# Mutating a nanobody against a Ruania DeoR/GlpR regulator

Target, a DeoR/GlpR transcriptional regulator from Ruania: MTARRRNRIVDLVQRDGSVSIEELGATFGVSTVTIYRDLADLESLGMIVRQRGVVTAAGSNLQEAPARFRLGQNEPAKRAIARHAAAMVPRGSAVMLDDSTTGVLTARELREQTPLTVVTNSLLVAEEVRASAGMRLVLTGGEYEAWAEALLGPIAAGTVASLAADVCLVSVSGITDGVTYHPYAEVAAVKKAMMRASARSVALIDHTKFRRRALHEVAPLTAFDTVVTDSGTSPEVLERLREGGVSVEVAPDVG

Starting nanobody, numbered sequentially along the chain: DVQLQESGGGLVQAGGSLRLSCAASGSVSSFIVMGWWRQAPGKEREFVARISKGGYTYLADSVKGRFTISIDSAENTLALQMNRLKPEDTAVYYCFAFDDPSYWGQGTQVTVSS

The predicted pose of the binder on its target:
Amino acid sequence: MTARRRNRIVDLVQRDGSVSIEELGATFGVSTVTIYRDLADLESLGMIVRQRGVVTAAGSNLQEAPARFRLGQNEPAKRAIARHAAAMVPRGSAVMLDDSTTGVLTARELREQTPLTVVTNSLLVAEEVRASAGMRLVLTGGEYEAWAEALLGPIAAGTVASLAADVCLVSVSGITDGVTYHPYAEVAAVKKAMMRASARSVALIDHTKFRRRALHEVAPLTAFDTVVTDSGTSPEVLERLREGGVSVEVAPDVG
Amino acid sequence: DVQLQESGGGLVQAGGSLRLSCAASGSVSSFIVMGWWRQAPGKEREFVARISKGGYTYLADSVKGRFTISIDSAENTLALQMNRLKPEDTAVYYCFAFDDPSYWGQGTQVTVSS
Repeated sequence: MTARRRNRIVDLVQRDGSVSIEELGATFGVSTVTIYRDLADLESLGMIVRQRGVVTAAGSNLQEAPARFRLGQNEPAKRAIARHAAAMVPRGSAVMLDDSTTGVLTARELREQTPLTVVTNSLLVAEEVRASAGMRLVLTGGEYEAWAEALLGPIAAGTVASLAADVCLVSVSGITDGVTYHPYAEVAAVKKAMMRASARSVALIDHTKFRRRALHEVAPLTAFDTVVTDSGTSPEVLERLREGGVSVEVAPDVG
Repeated sequence: DVQLQESGGGLVQAGGSLRLSCAASGSVSSFIVMGWWRQAPGKEREFVARISKGGYTYLADSVKGRFTISIDSAENTLALQMNRLKPEDTAVYYCFAFDDPSYWGQGTQVTVSS
């Protein structure tokens, strides 16, 4: 349950903005040693920052946590987004899914939308797709990156560029001034290739991404036909997005 | 280098219509998205309309029902049909396109007199 506690620590810090180490110990009912160990691991993953006994969410553009850890982050929000986004994909479509953990949950929901052809660079998405008799899998190839459990580089991007899909469902890591970003250029490149190869582009963005920064531009939010977010995104953020030309849909909570 | 060139601006009386065009140095069908923004004097640039490669459109609430955005394949242009114009529509209208990076035209003036 160490991984579950670590995910809950991040959720709490993101919700409250900053939390003292004492509050974390009290909240989770664990020893100071246990909290320091959790915080050290979270800090090494780029999820939090520590200063003088206070923990804040990392606004870091330096790195992204491994895919297996991120799969457990903000799961209710991601599941809501995934269900809503999957319903947007017509049966018989070719859909591109990137190396996102929200994309993994979306692949699960797409079982309700078969038959489909799914193009992906993600081994996690590929595993979900290959388990379904109603979905054809096109796995891009490319150079494997263990932290992402995904295929990247020129072979992956080149394969995507040779295809024409009806829709792509793409996640991002951070948003600054209406522009979406990812920490790594090679990841951003595959996402951009998917947008270029698709008739429709949908962004899958949970509420935490609006407060995060990252280094490499993917696309302006207005380049997406639709942005699907969860109910955790504030009304003020939603209003600003819509005024800026972003078509935003709020996924209903899932129970 | 992508270059965008707007045309079709001008002076029109309220209630009138104008059609803006935007030509690109390449195929207009190759961009992920194209669209229009506008800027009135002393104001921030504001979103007007966009159309994706697949033909999906989105328009600002202030122009919905009055403006139509489309790709003209025969002329290789992006078009903005503006009907029932109001003095509040007076602005410089900018064509934009995205295919990493974003590209902007130089703008065309639309003036709506009361």

Every structure and effect described here is a computed prediction, not a measurement.

## Candidate 1

In the binder's CDR2, Ser52 hydrogen-bonds to target Asp225, while Tyr56 rests against target Ala199, Arg200 and Asp225. Is predicted binding lower or higher after S52R+Y56D?

Result: Much lower, so the starting design remains the incumbent. Arg52 forms a salt bridge with target Asp225, but Asp56 brings a negative charge beside that same acid, probably repelling it.

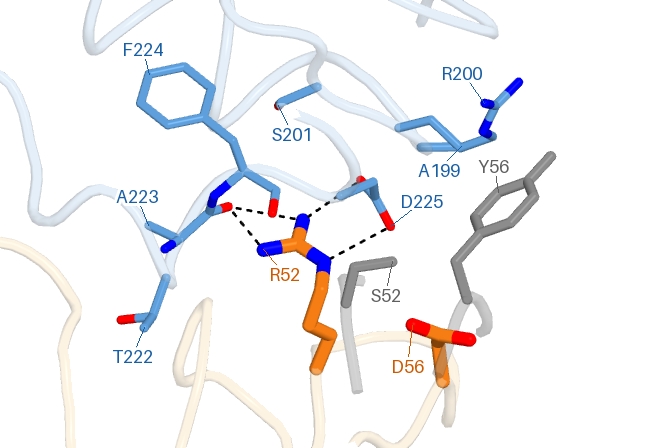
S52R+Y56D near target Ala199, Arg200 and Asp225, with old side chains gray, new ones orange and target residues blue. In every panel, a dashed line is a polar contact in that particular model; the text follows the consensus of the predictions, so the two can differ.

## Candidate 2

CDR2's Gly54 makes a backbone hydrogen bond with target Ala199, and Tyr58 covers target Gly245, Val246 and Ser247. Does G54F+Y58G undermine the incumbent's predicted binding?

Result: Yes, severely. No reliable pose emerges. Bulk may crowd the backbone contact at 54, while glycine removes the ring at 58.

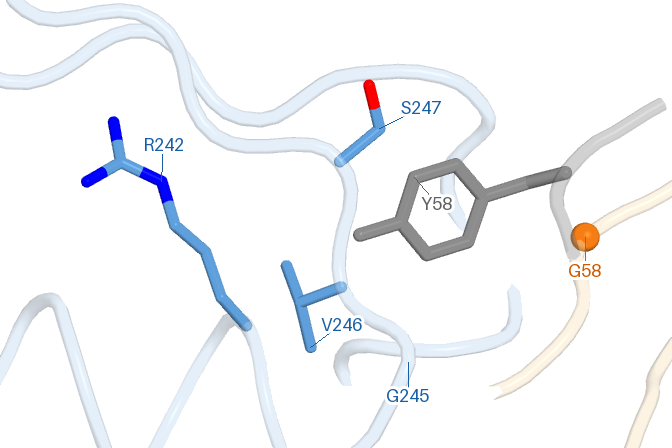
Y58G beside target Gly245, Val246 and Ser247.

## Candidate 3

Binder Gly54 bonds to target Ala199, and CDR3's Phe98 lies against target Ala219, Pro220 and Ala223. Is G54I+F98L a predicted upgrade or downgrade?

Result: A large downgrade, with no dependable placement. Position 54 may lack room, or leucine may cover the nonpolar patch less well.

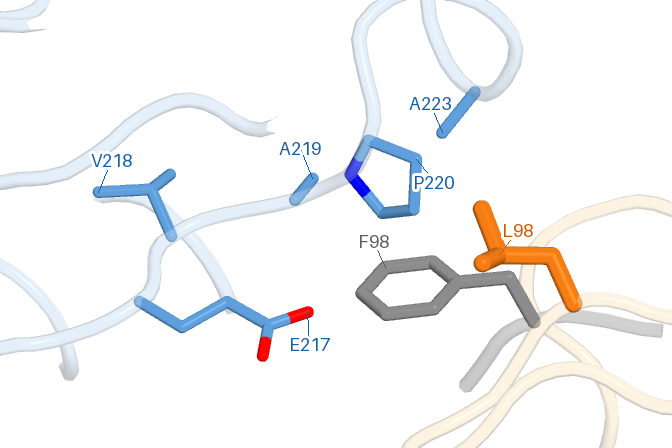
F98L beside target Ala219, Pro220 and Ala223.

## Candidate 4

In CDR3, Phe98 covers that nonpolar patch and Asp100 forms a salt bridge with target Lys192. Is modelled binding lower or higher after F98D+D100E?

Result: Far lower. Asp98 hydrogen-bonds to target Thr222 but leaves Ala219 and Ala223. Glu100 keeps the bridge while nearing target Glu217. Lost hydrophobic contact and charge repulsion may both contribute.

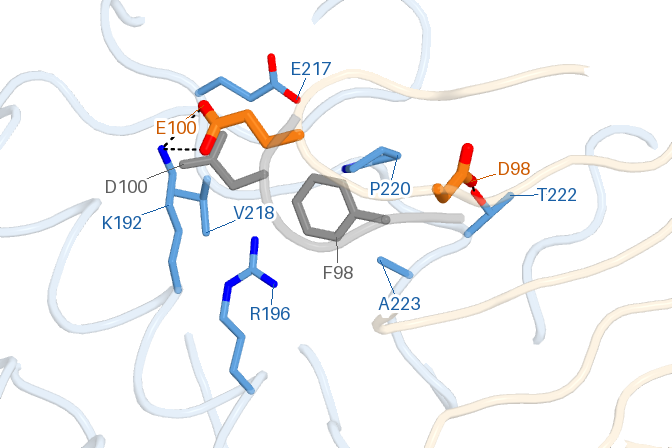
F98D+D100E with target Lys192, Glu217, Pro220 and Thr222.

## Candidate 5

CDR2's Arg50 touches target Thr222 and hydrogen-bonds to the backbone of target Phe224 and Gly245. Binder Lys53 bonds to target Arg196's backbone. Does R50Y+K53D undermine the predicted interface?

Result: Yes, badly, leaving the pose uncertain. Both mutations remove positively charged hydrogen-bond donors, which probably suit the target's backbone oxygens.

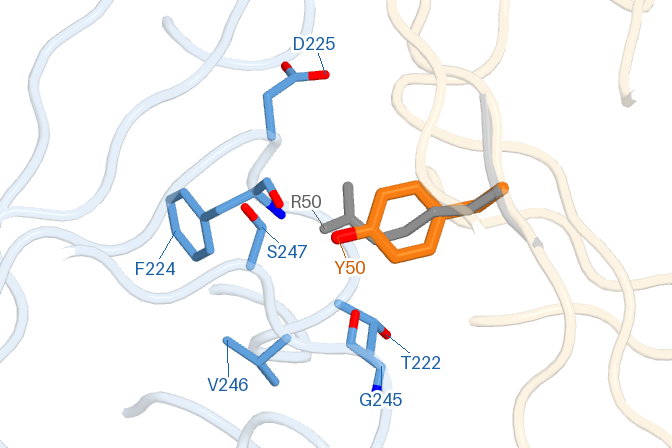
R50Y laid onto the incumbent's pose, near target Thr222, Phe224 and Gly245.

## Candidate 6

Binder Tyr56 contacts target Ala199, Arg200 and Asp225. CDR3's Asp99 holds target Arg196 through a salt bridge and a backbone hydrogen bond. For predicted binding, is Y56R+D99E an upgrade or a downgrade?

Result: An upgrade, and the new incumbent. Arg56 pairs with target Asp225 and bonds to Ala199's backbone, despite the like charge of target Arg200 nearby. Glu99 keeps only the backbone bond, so Arg56 seems the likelier contributor, though neither is tested alone.

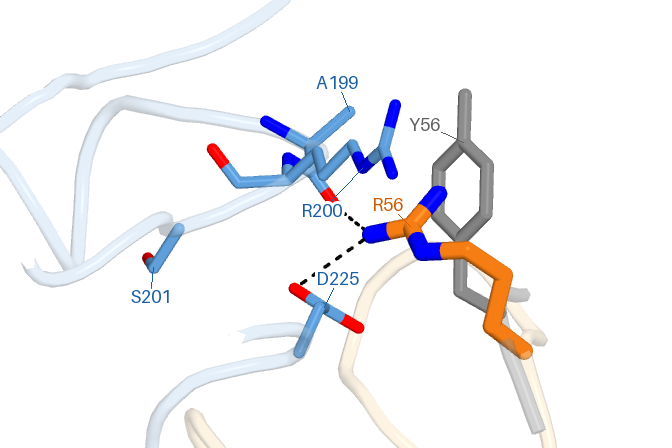
Y56R among target Ala199, Arg200 and Asp225.

## Candidate 7

CDR1's Ile32 touches target Met195, Arg196 and Ala223, and binder Ser52 bonds to target Asp225. Is expected binding lower or higher after I32L+S52L?

Result: Higher, and both mutations carry forward. Leu32 stays against target Met195 and Arg196, while Leu52 meets target Ala223 and Asp225. Binder Lys53 gains a bond to target Ser198's backbone. Filling space at 52 may outweigh the lost hydrogen bond.

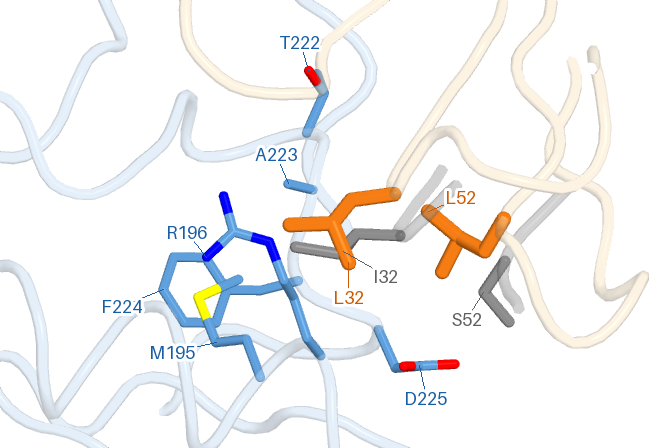
I32L+S52L with target Met195, Arg196, Ala223 and Asp225.

## Candidate 8

Binder Tyr58 now bonds to target Asp225's backbone and leans on Ser247, while binder Phe98 covers target Ala219 and Pro220. Does Y58I+F98A undermine the incumbent's modelled binding?

Result: Yes, greatly. Ile58 only grazes the target, and Ala98 retains just target Pro220. Smaller side chains apparently cannot replace the broad rings.

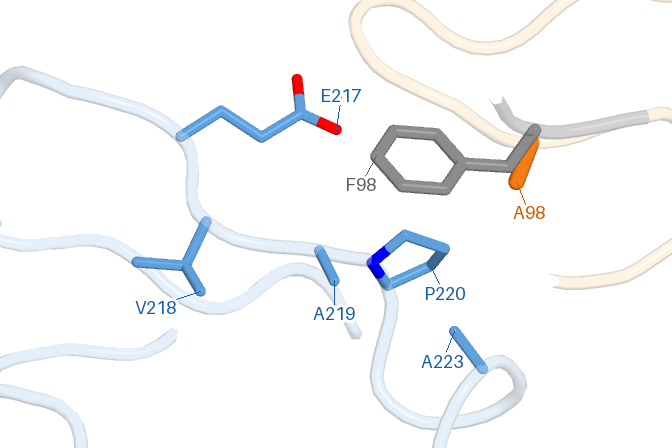
F98A near target Ala219 and Pro220.

## Candidate 9

Binder Lys53 touches target Arg196 and bonds to Ser198's backbone, and binder Tyr58 contacts target Asp225 and Ser247. Is K53V+Y58R a predicted upgrade or downgrade?

Result: A downgrade. Val53 makes no lasting contact, and Arg58 lies against target Gly245 and Ser247. Binder Arg50 loses bonds to target Phe224 and Gly245, perhaps disturbed by a second positive charge nearby.

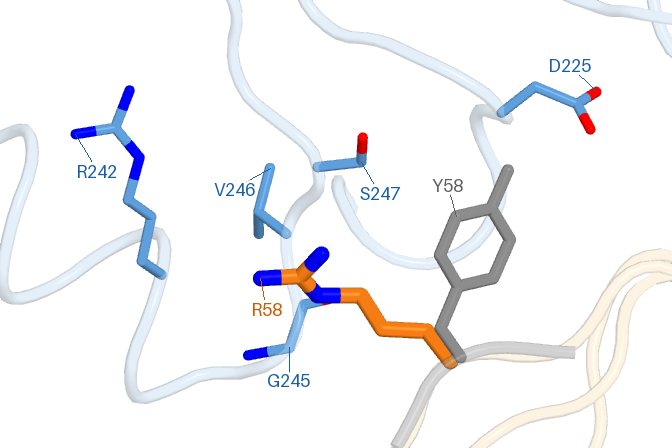
Y58R near target Asp225, Gly245 and Ser247.

## Candidate 10

Binder Tyr58 bonds to target Asp225's backbone and touches Ser247, whereas CDR3's Pro101 has no consistent contact. Is predicted binding lower or higher after Y58F+P101S?

Result: Higher, making this the incumbent. Phe58 keeps target Ser247, so the hydroxyl appears dispensable. Ser101 also stays off the target, but binder Asp100 gains a backbone bond to target Lys192, and framework Trp37 shifts from target Gly244 to Thr222. Removing proline may let CDR3 settle differently.

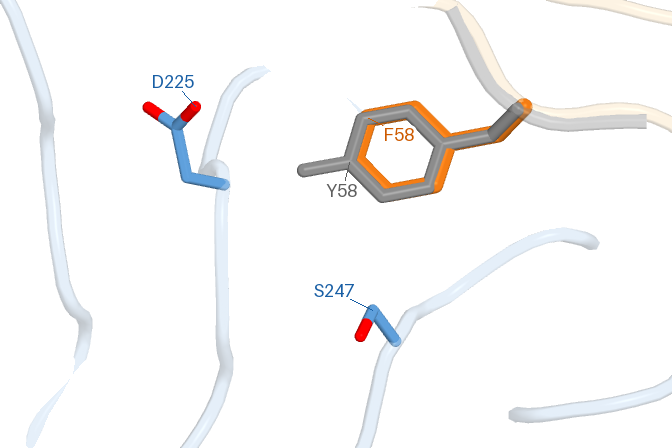
Y58F beside target Asp225 and Ser247.

## Candidate 11

Binder Arg50 bonds to the backbone of target Thr222, Phe224 and Gly245, and binder Phe98 covers target Ala219 and Pro220. Does R50E+F98I undermine the computed binding?

Result: Yes, severely, and no trustworthy pose is found. Glutamate cannot donate arginine's hydrogen bonds, and isoleucine may fit the patch poorly.

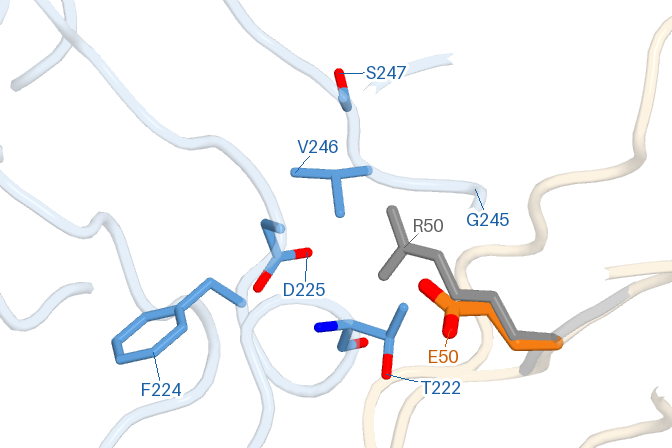
R50E laid onto the incumbent's pose, near target Thr222, Phe224 and Gly245.

## Candidate 12

Binder Arg50 makes those same backbone bonds, while CDR3's Phe96 sits against target Pro220. Is R50I+F96R an expected upgrade or downgrade?

Result: A steep downgrade. Ile50 touches target Thr222 without hydrogen bonding, and Arg96 merely brushes target Val179, Pro220 and Thr222. Losing both polar anchoring and ring contact is the likely cost.

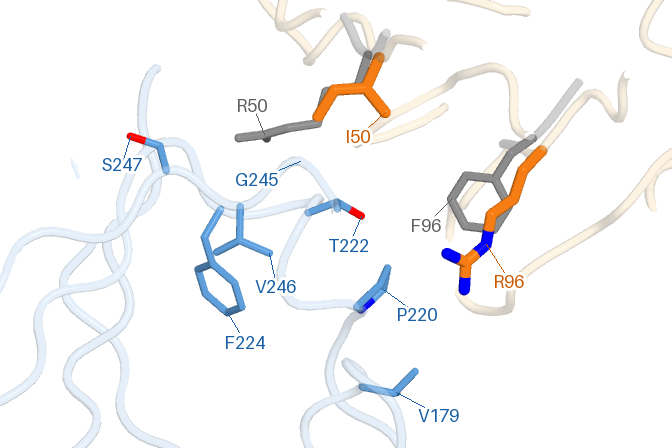
R50I+F96R with target Val179, Pro220, Thr222, Phe224 and Gly245.

## Candidate 13

Binder Leu32 rests on target Met195 and Arg196, and binder Phe58 on target Ser247. Is modelled binding lower or higher after L32F+F58I?

Result: Much lower. Phe32 keeps both partners, but Ile58 scarcely reaches the target. Binder Glu99 and Asp100 lose their backbone bonds, suggesting that extra bulk at 32 may also nudge CDR3.

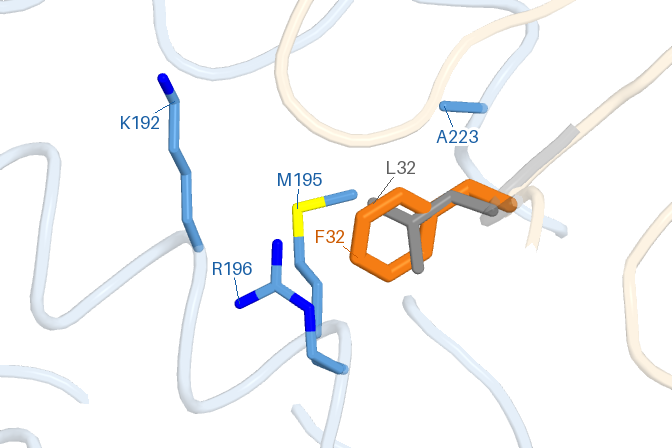
L32F near target Lys192, Met195 and Arg196.

## Candidate 14

Binder Leu32 touches target Met195 and Arg196. Binder Asp100 forms salt bridges with target Lys192 and Arg196, plus a backbone bond to Lys192. Does L32G+D100E undermine the incumbent's predicted binding?

Result: Yes, it does. Gly32 loses steady contact, and Glu100 bridges only to target Arg196. Leucine's bulk and aspartate's shorter reach probably fit this helix better.

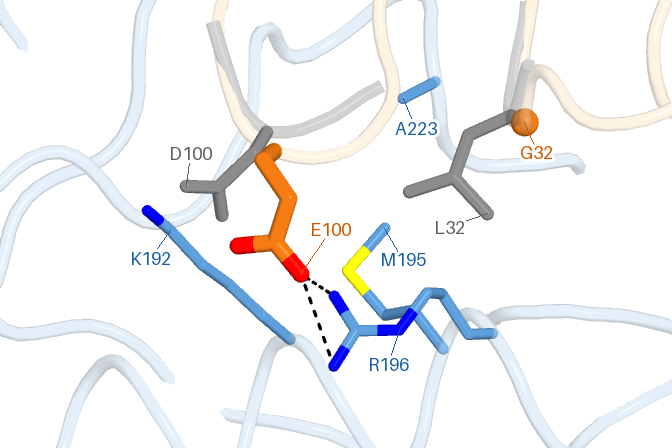
L32G+D100E with target Lys192, Met195 and Arg196.

## Candidate 15

Binder Leu52 lies against target Ala223 and Asp225, and binder Phe58 against target Ser247. For modelled binding, is L52R+F58Y an upgrade or a downgrade?

Result: A large downgrade. Arg52 gains hydrogen bonds and a salt bridge to target Asp225, and Tyr58 bonds to Asp225's backbone. Yet binder Lys53 and Arg56 lose their bonds to the target backbone, so Arg52 may displace useful neighbors.

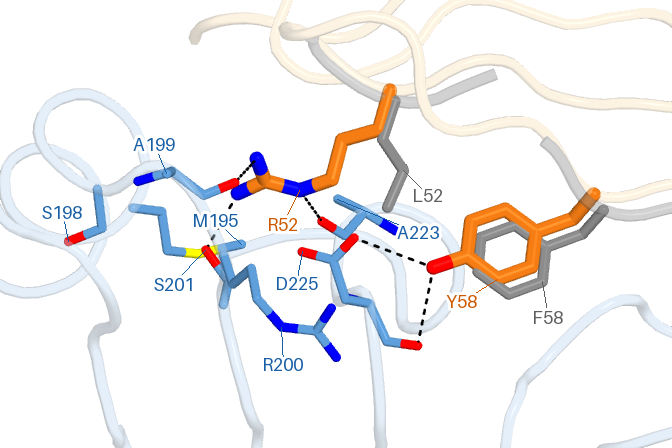
L52R+F58Y with target Ser198, Ala199, Ala223 and Asp225.

## Candidate 16

CDR1's Ser30 has no stable contact, while binder Leu52 touches target Ala223 and Asp225. Is predicted binding lower or higher after S30D+L52S?

Result: Lower. Asp30 likewise stays clear of the target, and Ser52 only skims target Asp225. Binder Arg50, Lys53 and Arg56 each lose a contact, suggesting that leucine supports the surrounding loop.

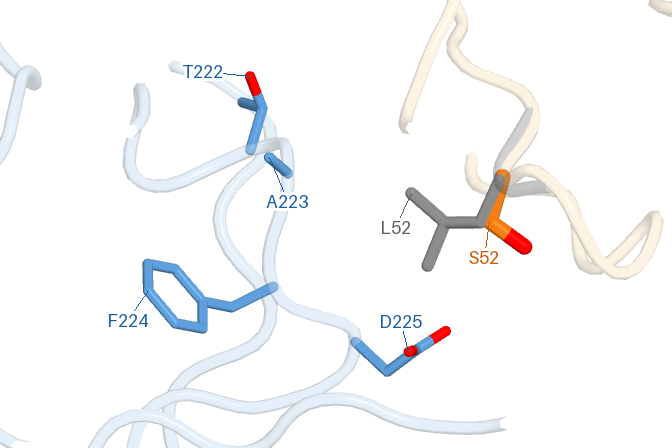
L52S near target Ala223 and Asp225.

## Candidate 17

Binder Leu32 contacts target Met195 and Arg196, and binder Arg56 engages target Ala199, Arg200 and Asp225. Does L32S+R56S undermine the expected binding?

Result: Yes, greatly. Ser32 just grazes target Ala223, and Ser56 makes no persistent contact. Serine seems too short to supply either the packing or the lost hydrogen bond, and it cannot form the salt bridge.

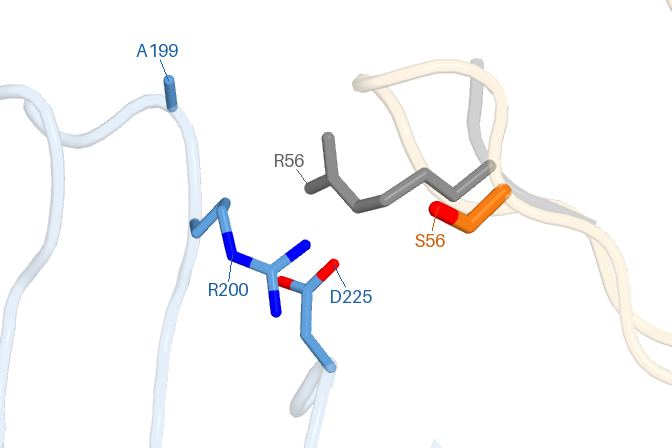
R56S near target Ala199, Arg200 and Asp225.

## What does this target want from a binder?

The best design is candidate 10, carrying I32L+S52L+Y56R+Y58F+D99E+P101S. It has a confident modelled interface and is predicted to bind far better than the start.

Final nanobody: DVQLQESGGGLVQAGGSLRLSCAASGSVSSFLVMGWWRQAPGKEREFVARILKGGRTFLADSVKGRFTISIDSAENTLALQMNRLKPEDTAVYYCFAFEDSSYWGQGTQVTVSS

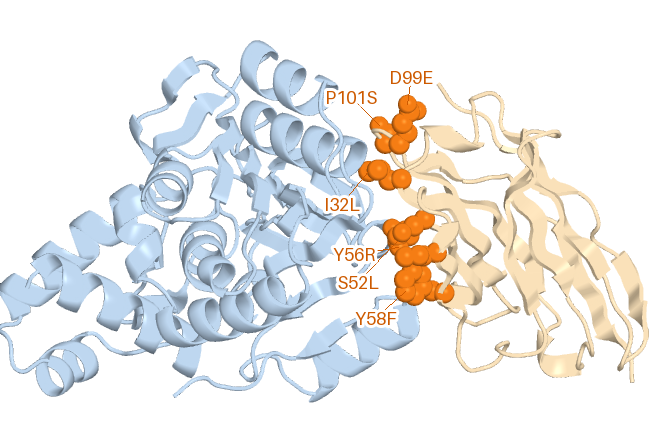
The final complex, with the target pale blue, the binder pale orange and mutated side chains as orange spheres.

Mutations come in pairs, so individual preferences are inferred. The predictions favor binder Arg50 and Lys53 as donors to the target backbone, Arg56 opposite target Asp225, and the short acid Asp100 opposite target Lys192 and Arg196.

They also favor leucine at binder position 32, against target Met195 and Arg196, and at 52, against target Ala223. Phenylalanine suits binder position 58, on target Ser247, and positions 96 and 98, around target Pro220. Binder Val33, Trp37 and Phe47, never varied, add contact with target Thr222, Ala223, Gly244 and Gly245.

The predictions discourage replacing binder Arg50, enlarging Gly54, shrinking Leu32, trading away the aromatic rings, placing an acid at 56, or putting arginine at 52, even though it adds a salt bridge.